Biochemist: The target is the redox-sensitive transcriptional activator SoxR from Streptosporangiales, possibly just one domain of it: MTPDITIGELADRSGVPHSALRFYESQGLIHSRRTAGNQRRYVRATLRRVAFIRAAHHLGIPLSRVGEVLALLPSDGAPTREFWERASQCWSADIDSRIDRLERMRDRFTRCAGCGCLSFDGCALLD

The starting minibinder is: MTLRELYREFRERVFEEAWDLIEAIDDDDDSPETRRRKQRELDRALDRAEIALSAILAAMLRERR

A model of the two together, with the target as the first chain:
């Protein structure tokens, strides 16, 4: 049996401030239970969930997309290496799609800049 | 190797290495000093990865092809 941890222990061990942990909970990314004294407690697995969220978000994955993936785990489940690998494959596909869109936009702007006729001062004034 | 292939390969390596650091956080035997060191290591690694990925992406978007 793994003892539950307090929000203070979770914050200390994960490096995430209390306010961010409460925000994660409000977004359904982590889950707590209440003691008889109405104190928040988290299963130990939550430490790894917080680290998972923090790393993914730092690498540019929106919290909504992180939440979609975490919803596939039991609420008391810790992500595993295999889970991270599958999640990162899904996120990689999303990132590649966004890059494709940005490259198409760049190509459009590069064509305009490459002709020189869109130089802000020269092209607009000389017709 | 294209900049797009470099970005993808580096990103995949970053994801793989990030898990090792995530897993390391989860050690009950760590002293408070060791926990703080691991948190700093994770932060530094993620910061370096973000900077490098952003730089490759920016170079890729400046490329004409």
């Amino acid at each position: 049996m793994t003892p539950d941890i307090t929000i203070g222990e979770l914050a200390d061990r994960s490096g995430v401030p209390h306010s961010a942990l409460r925000f994660y909970e409000s977004q359904g990314l982590i889950h707590s239970r209440r003691t008889a004294g109405n104190q928040r407690r988290y299963v130990r697995a939550t430490l790894r969930r917080v680290a998972f969220i923090r790393a993914a978000h730092h690498l540019g994955i929106p919290l909504s997309r992180v939440g979609e993936v975490l919803a596939l785990l039991p609420s008391d489940g810790a992500p595993t290496r295999e889970f991270w690998e599958r999640a990162s494959q899904c996120w990689s596909a999303d990132i590649d799609s966004r890059i494709d869109r940005l490259e198409r936009m760049r190509d459009r702007f590069t064509r305009c800049a490459g002709c020189g006729c869109l130089s802000f001062d020269g092209c607009a004034l000389l017709d | 190797m294209t900049l797009r292939e470099l970005y993808r390969e580096f990103r995949e390596r970053v994801f793989e290495e990030a898990w090792d650091l995530i897993e390391a956080i989860d050690d009950d035997d760590d002293s408070p000093e060791t926990r703080r060191r691991k948190q700093r290591e994770l932060d530094r690694a993620l910061d370096r990865a973000e900077i490098a990925l952003s730089a490759i992406l920016a170079a890729m978007l400046r490329e004409r092809r």

Structural biologist: Every structure here is modeled, and every verdict on binding is a prediction drawn from those models, not a measurement.

Biochemist: The first trial makes R8K and F15V in the binder. What happens?

Structural biologist: The pair comes out far behind the start in the prediction. Lys8 all but loses Arg8's salt bridge to the target's Asp96. Val15, in the first helix, still meets the target's Leu59, Trp84 and Ser88, but offers much less surface than phenylalanine. Either change could be responsible.

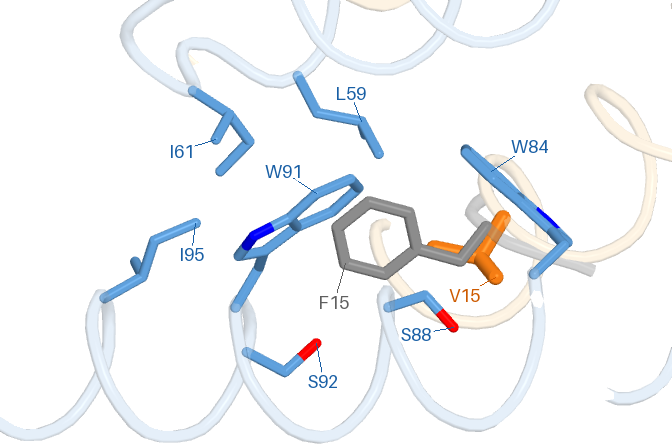
F15V near the target's Leu59, Trp84 and Ser88, with the old side chain gray, the new one orange and target residues blue. Here and below, any dashes link polar atoms that lie close in one sampled model; the text goes by what most predictions agree on, which may be fewer bonds.

Biochemist: What about D28E, in the loop between the binder's helices?

Structural biologist: Predicted binding is about the same. Asp28 pairs with the target's Arg13 and Arg44, while the longer glutamate keeps only Arg44. That exact arrangement of charges seems dispensable, and the starting design stays.

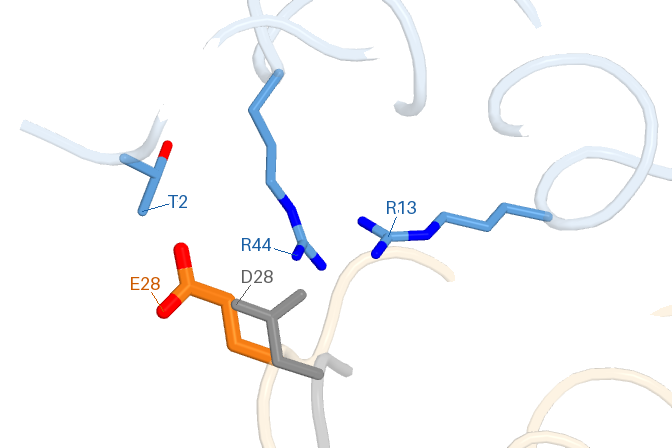
D28E with the target's Arg13 and Arg44.

Biochemist: And D20E together with Q39E?

Structural biologist: The prediction hardly moves, so neither is kept. Glu20 gives up the salt bridge to the target's Arg81. In the second helix, Glu39 trades hydrogen bonds to the target's backbone at Asp12 and Arg13 for one at Gly15.

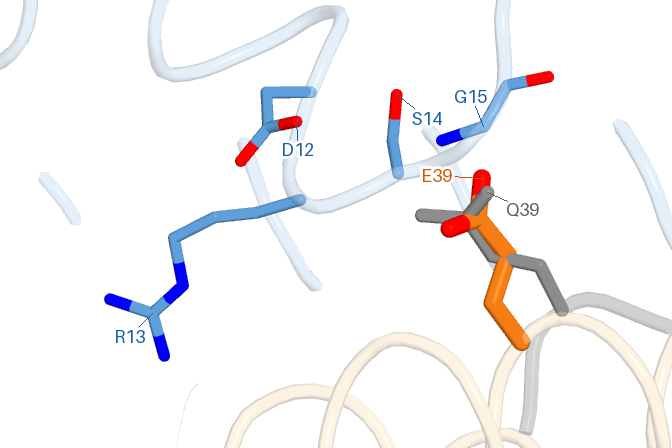
Q39E beside the target's Asp12, Arg13, Ser14 and Gly15.

Biochemist: How does M60I fare, at the end of the second helix?

Structural biologist: It is predicted to improve binding, and becomes the best design so far. Met60 rests on the target's Ile99, whereas Ile60 lies against Glu103 and keeps the backbone hydrogen bond to Arg106. The binder's Arg4 also settles against Glu103. A shorter, less flexible side chain may seat this end more snugly.

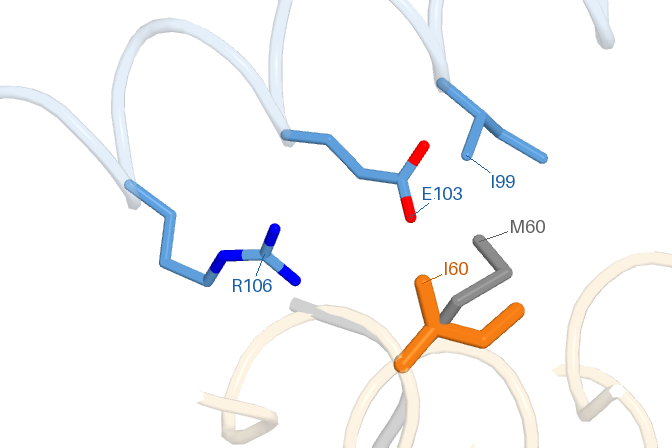
M60I with the target's Ile99, Glu103 and Arg106.

Biochemist: With Ile60 in place, what does I22Y do?

Structural biologist: It makes a much poorer predicted binder. Ile22, in the first helix, fits against the target's Ala51, Ala55 and Trp84. Tyrosine keeps the alanines but loses Trp84, and the binder's Trp19 parts from the target's Arg48. The long ring with its hydroxyl probably fits this nonpolar patch badly.

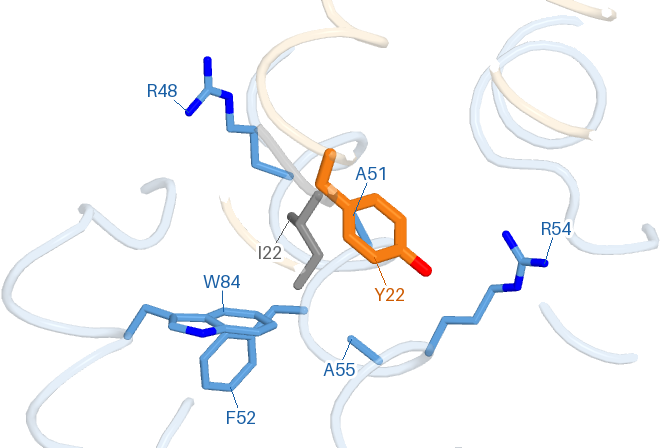
I22Y among the target's Ala51, Ala55 and Trp84.

Biochemist: And D43E, in the second helix?

Structural biologist: It comes out level with the best design so far and is not adopted. Either acid forms a salt bridge with the target's Arg54. Glutamate also leans on His58, with no apparent net benefit.

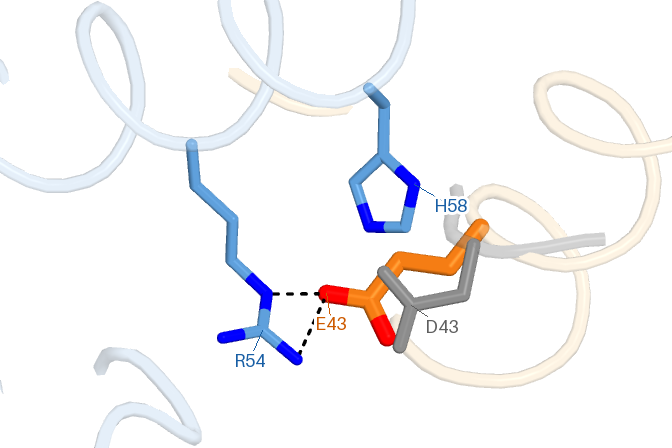
D43E with the target's Arg54 and His58.

Biochemist: What does F15V do without R8K?

Structural biologist: It is predicted to diminish binding sharply. Valine still reaches the target's Trp84 and Ser88, but here loses Leu59. This change is therefore costly by itself, presumably because a small branched side chain cannot fill the ring's space.

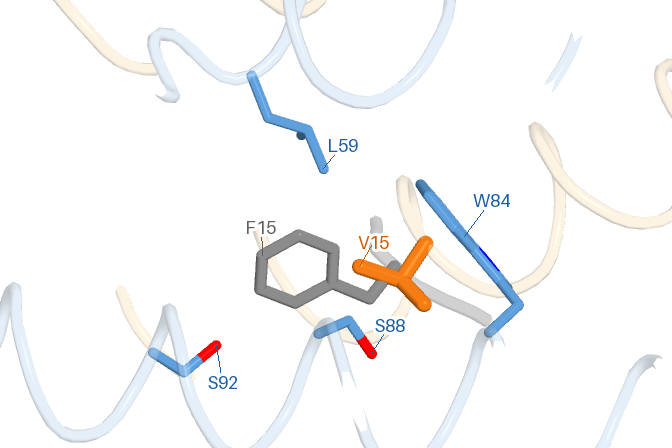
F15V with the target's Leu59, Trp84, Ser88 and Ser92.

Biochemist: Next, E23D with I60W?

Structural biologist: Together they fall far behind in the prediction. The shorter Asp23 switches its salt bridge from the target's Arg81 to Arg48. Trp60 adds a hydrogen bond to the target's Glu103 and lies along Arg106, while the binder's Arg4 stops nestling against Glu103. The indole may crowd that end, but the two effects cannot be separated.

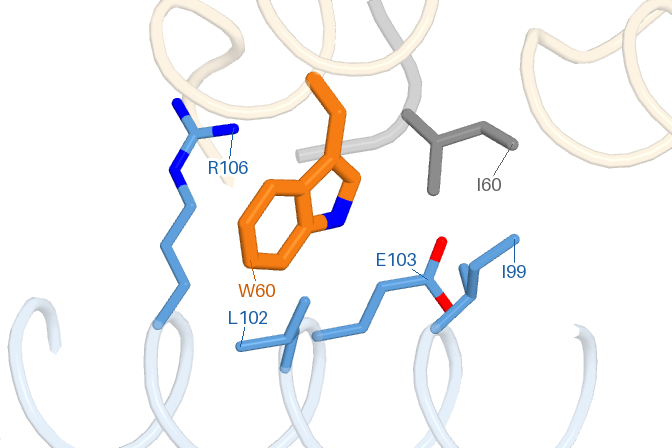
I60W near the target's Glu103 and Arg106.

Biochemist: How about F15M and D28Q?

Structural biologist: That variant is a far poorer predicted binder. Met15 keeps phenylalanine's target neighbors and even adds Ile61. Gln28 replaces the salt bridges to the target's Arg13 and Arg44 with a hydrogen bond and some packing at Arg44. Losing the rigid ring is a plausible cause, though losing the charge could contribute.

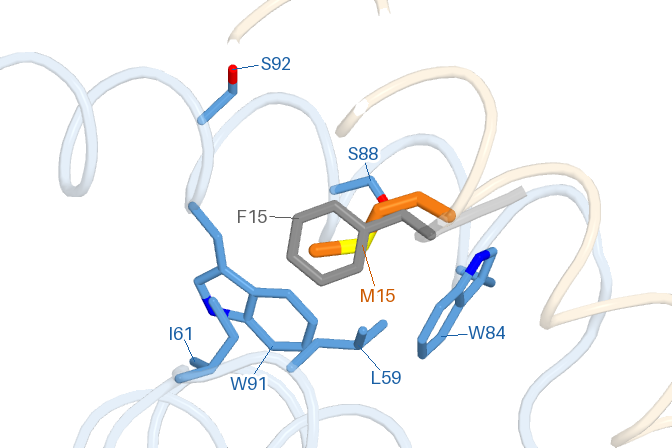
F15M among the target's Leu59, Ile61, Trp84 and Ser88.

Biochemist: What comes of L57V, late in the second helix?

Structural biologist: Predicted binding is essentially unchanged, and leucine stays. Leu57 sits against the target's Ile99, which valine only grazes. That contact may matter little, or small gains by the binder's Tyr7 and Arg8 may offset its loss.

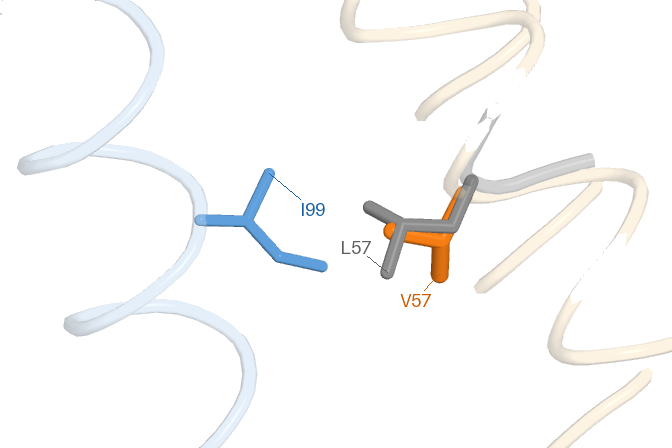
L57V beside the target's Ile99.

Biochemist: And R64Y, in the binder's tail?

Structural biologist: It is predicted to impair binding. Arg64 only brushes the target's Thr110, while tyrosine lies against Arg106. The binder's Arg4 loses its packing with Glu103, but that also happens in neutral trials, so the contacts leave this result unexplained.

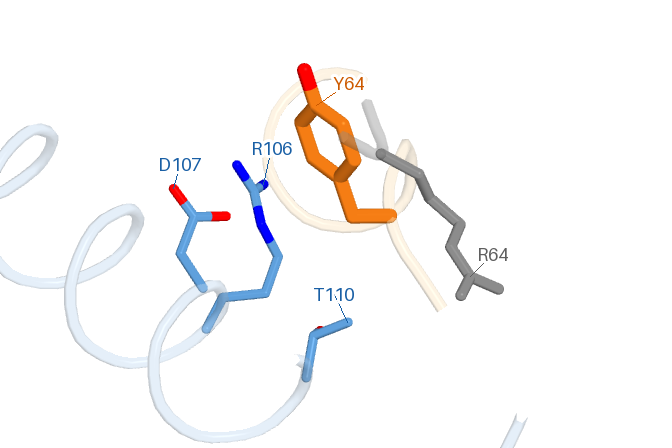
R64Y with the target's Arg106, Asp107 and Thr110.

Biochemist: What happens with F15L?

Structural biologist: It comes out far behind in the prediction. The model cannot place this binder reliably, so I can't say what becomes of the contacts with the target's Leu59, Trp84 and Ser88. Alongside valine and methionine, it suggests that being hydrophobic is not enough here, and that the flat aromatic shape matters.

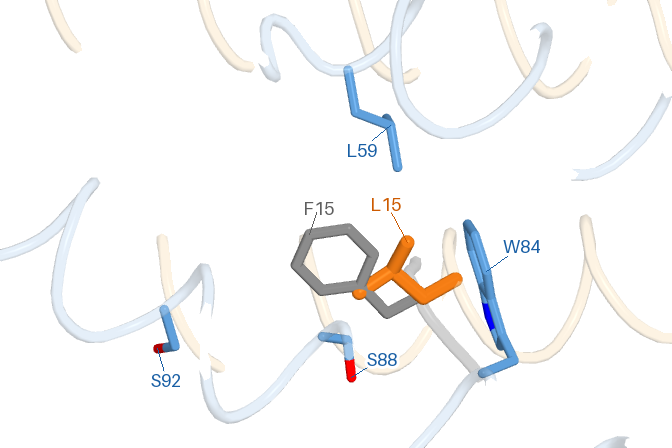
F15L with the target's Leu59, Trp84 and Ser88.

Biochemist: How does Q39F do?

Structural biologist: It is predicted to boost binding, and joins Ile60 in the best design so far. Gln39 hydrogen-bonds to the target's backbone at Asp12 and Arg13. Phenylalanine gives that up and spreads over Arg13, Ser14, Val50, Ala51 and Arg54. The binder's Ala18 also reaches the target's Trp84, and Ile22 reaches Phe52. Covering this partly nonpolar surface seems worth more than the polar bonds of glutamine or glutamate.

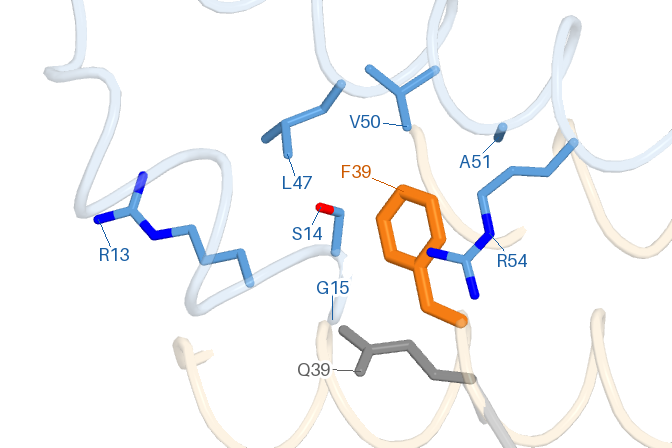
Q39F against the target's Arg13, Ser14, Val50, Ala51 and Arg54.

Biochemist: On that design, what do A18M and D27P do?

Structural biologist: They give a poorer predicted binder. Met18 touches the target's Trp84, as alanine already does. Asp27 has no lasting partner, whereas the loop proline meets the target's Arg44 and Arg48. Meanwhile the binder's Ile22 loses Phe52 and Ala55. The new loop contacts may come at the expense of central packing, though neither change is isolated.

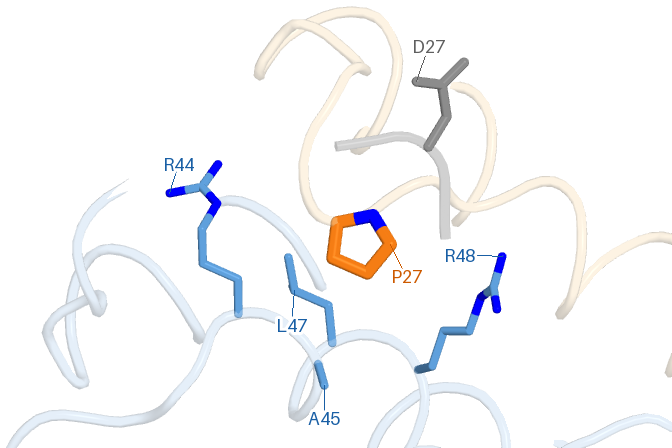
D27P near the target's Arg44 and Arg48, with the old binder laid onto the new pose.

Biochemist: What about combining F15L and I22Y?

Structural biologist: The combination is predicted to impair binding severely. No trustworthy binding arrangement emerges, so the new contacts are unknown. Phe15 and Ile22 both rest on the target's Trp84, and each change has already proved costly alone.

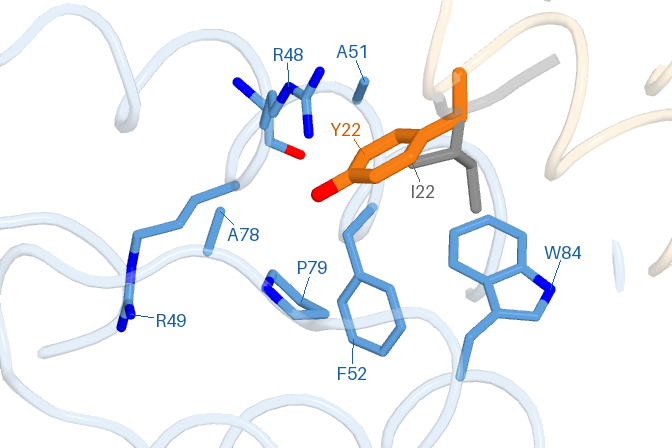
I22Y with the target's Ala51, Phe52 and Trp84.

Biochemist: And I22Y alone, now that Phe39 is present?

Structural biologist: It again lands far behind in the prediction, this time with the binder's placement uncertain. Isoleucine nestles among the target's Ala51, Phe52, Ala55 and Trp84, and Phe39 does not appear to make tyrosine any easier to accommodate.

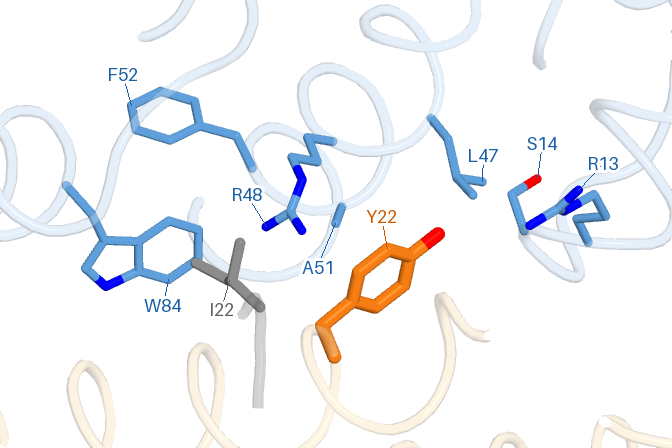
I22Y near the target's Arg48, Ala51, Phe52 and Trp84.

Biochemist: What does D28E with L46A give?

Structural biologist: It comes out ahead in the prediction, and both changes enter the best design so far. Asp28 by now only skims the target's Arg44, and Glu28 has no stable partner. In the second helix, Leu46 contacts the target's Ala55 and His58, while Ala46 contacts His58 and Leu59. The binder's Phe15 gains Trp91, Leu42 gains Arg54, and Asp47 rests against His58. Removing bulk may let the helices settle closer. The earlier neutral D28E trial points toward L46A, but alanine is never tried alone.

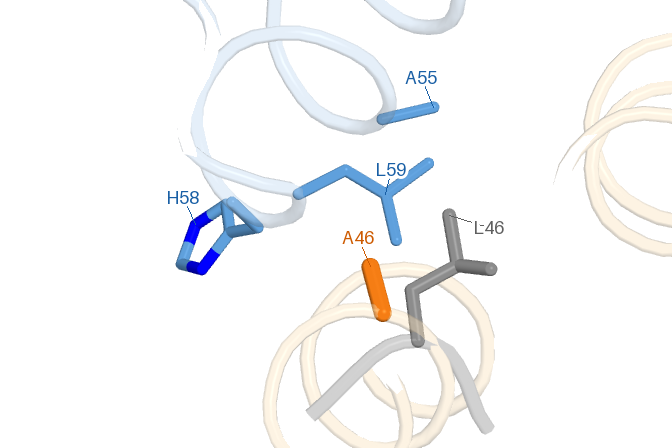
L46A with the target's Ala55, His58 and Leu59.

Biochemist: How does L57Y fare?

Structural biologist: It is predicted to diminish binding greatly. Tyrosine touches the target's Ile99 just as leucine does, but the binder's Arg4 loses Ile99 and its hydrogen bond to the backbone of Asp96, and Leu42 loses Arg54. Since valine is tolerated, excess bulk pushing the binder away is a reasonable inference.

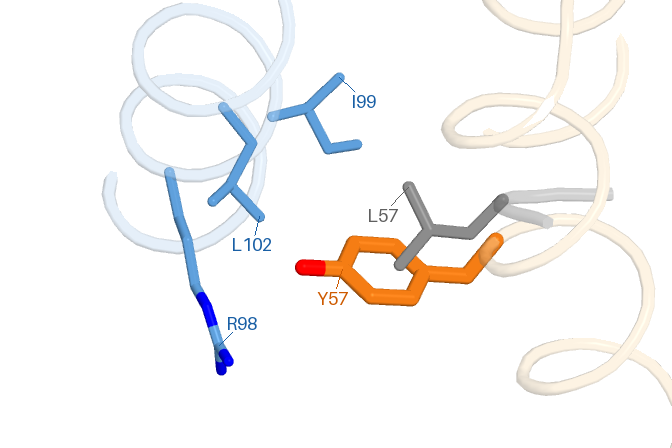
L57Y beside the target's Arg98, Ile99 and Leu102.

Biochemist: Which design is best overall?

Structural biologist: The one carrying D28E, Q39F, L46A and M60I. It is a far better predicted binder than the start, and its interface is modeled with confidence.

Its sequence is: MTLRELYREFRERVFEEAWDLIEAIDDEDDSPETRRRKFRELDRAADRAEIALSAILAAILRERR

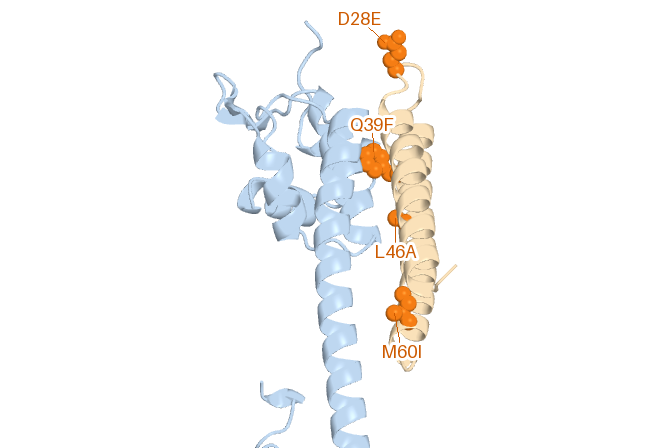
The whole final complex, with the target pale blue, the binder pale orange and the side chains that differ from the start as orange spheres.

Biochemist: So what does this target want from a binder?

Structural biologist: The predictions favor a closely fitted nonpolar center. At binder position 15 they favor phenylalanine, against the target's Leu59, Trp84, Ser88 and Trp91. At 22 they favor compact isoleucine, among Ala51, Phe52, Ala55 and Trp84, with the binder's Trp19 alongside. An aromatic ring suits 39, beside the target's Val50 and Ala51, and a small side chain probably suits 46, facing His58 and Leu59. Modest aliphatic residues do well at the helix end: leucine or valine at 57 and isoleucine at 60.

Complementary charges surround that center. The binder's Arg4, Arg8 and Arg11 meet the target's acidic stretch around Asp96, while its Asp20, Asp26 and Asp43 meet Arg81, Arg48 and Arg54. Swapping aspartate for glutamate at 20, 28 or 43 appears to be tolerated.

The predictions argue against aliphatic replacements for Phe15 and against tyrosine at 22, 57 or 64. They also caution against judging a change by the contacts it adds, since several variants gain new neighbors and still come out behind.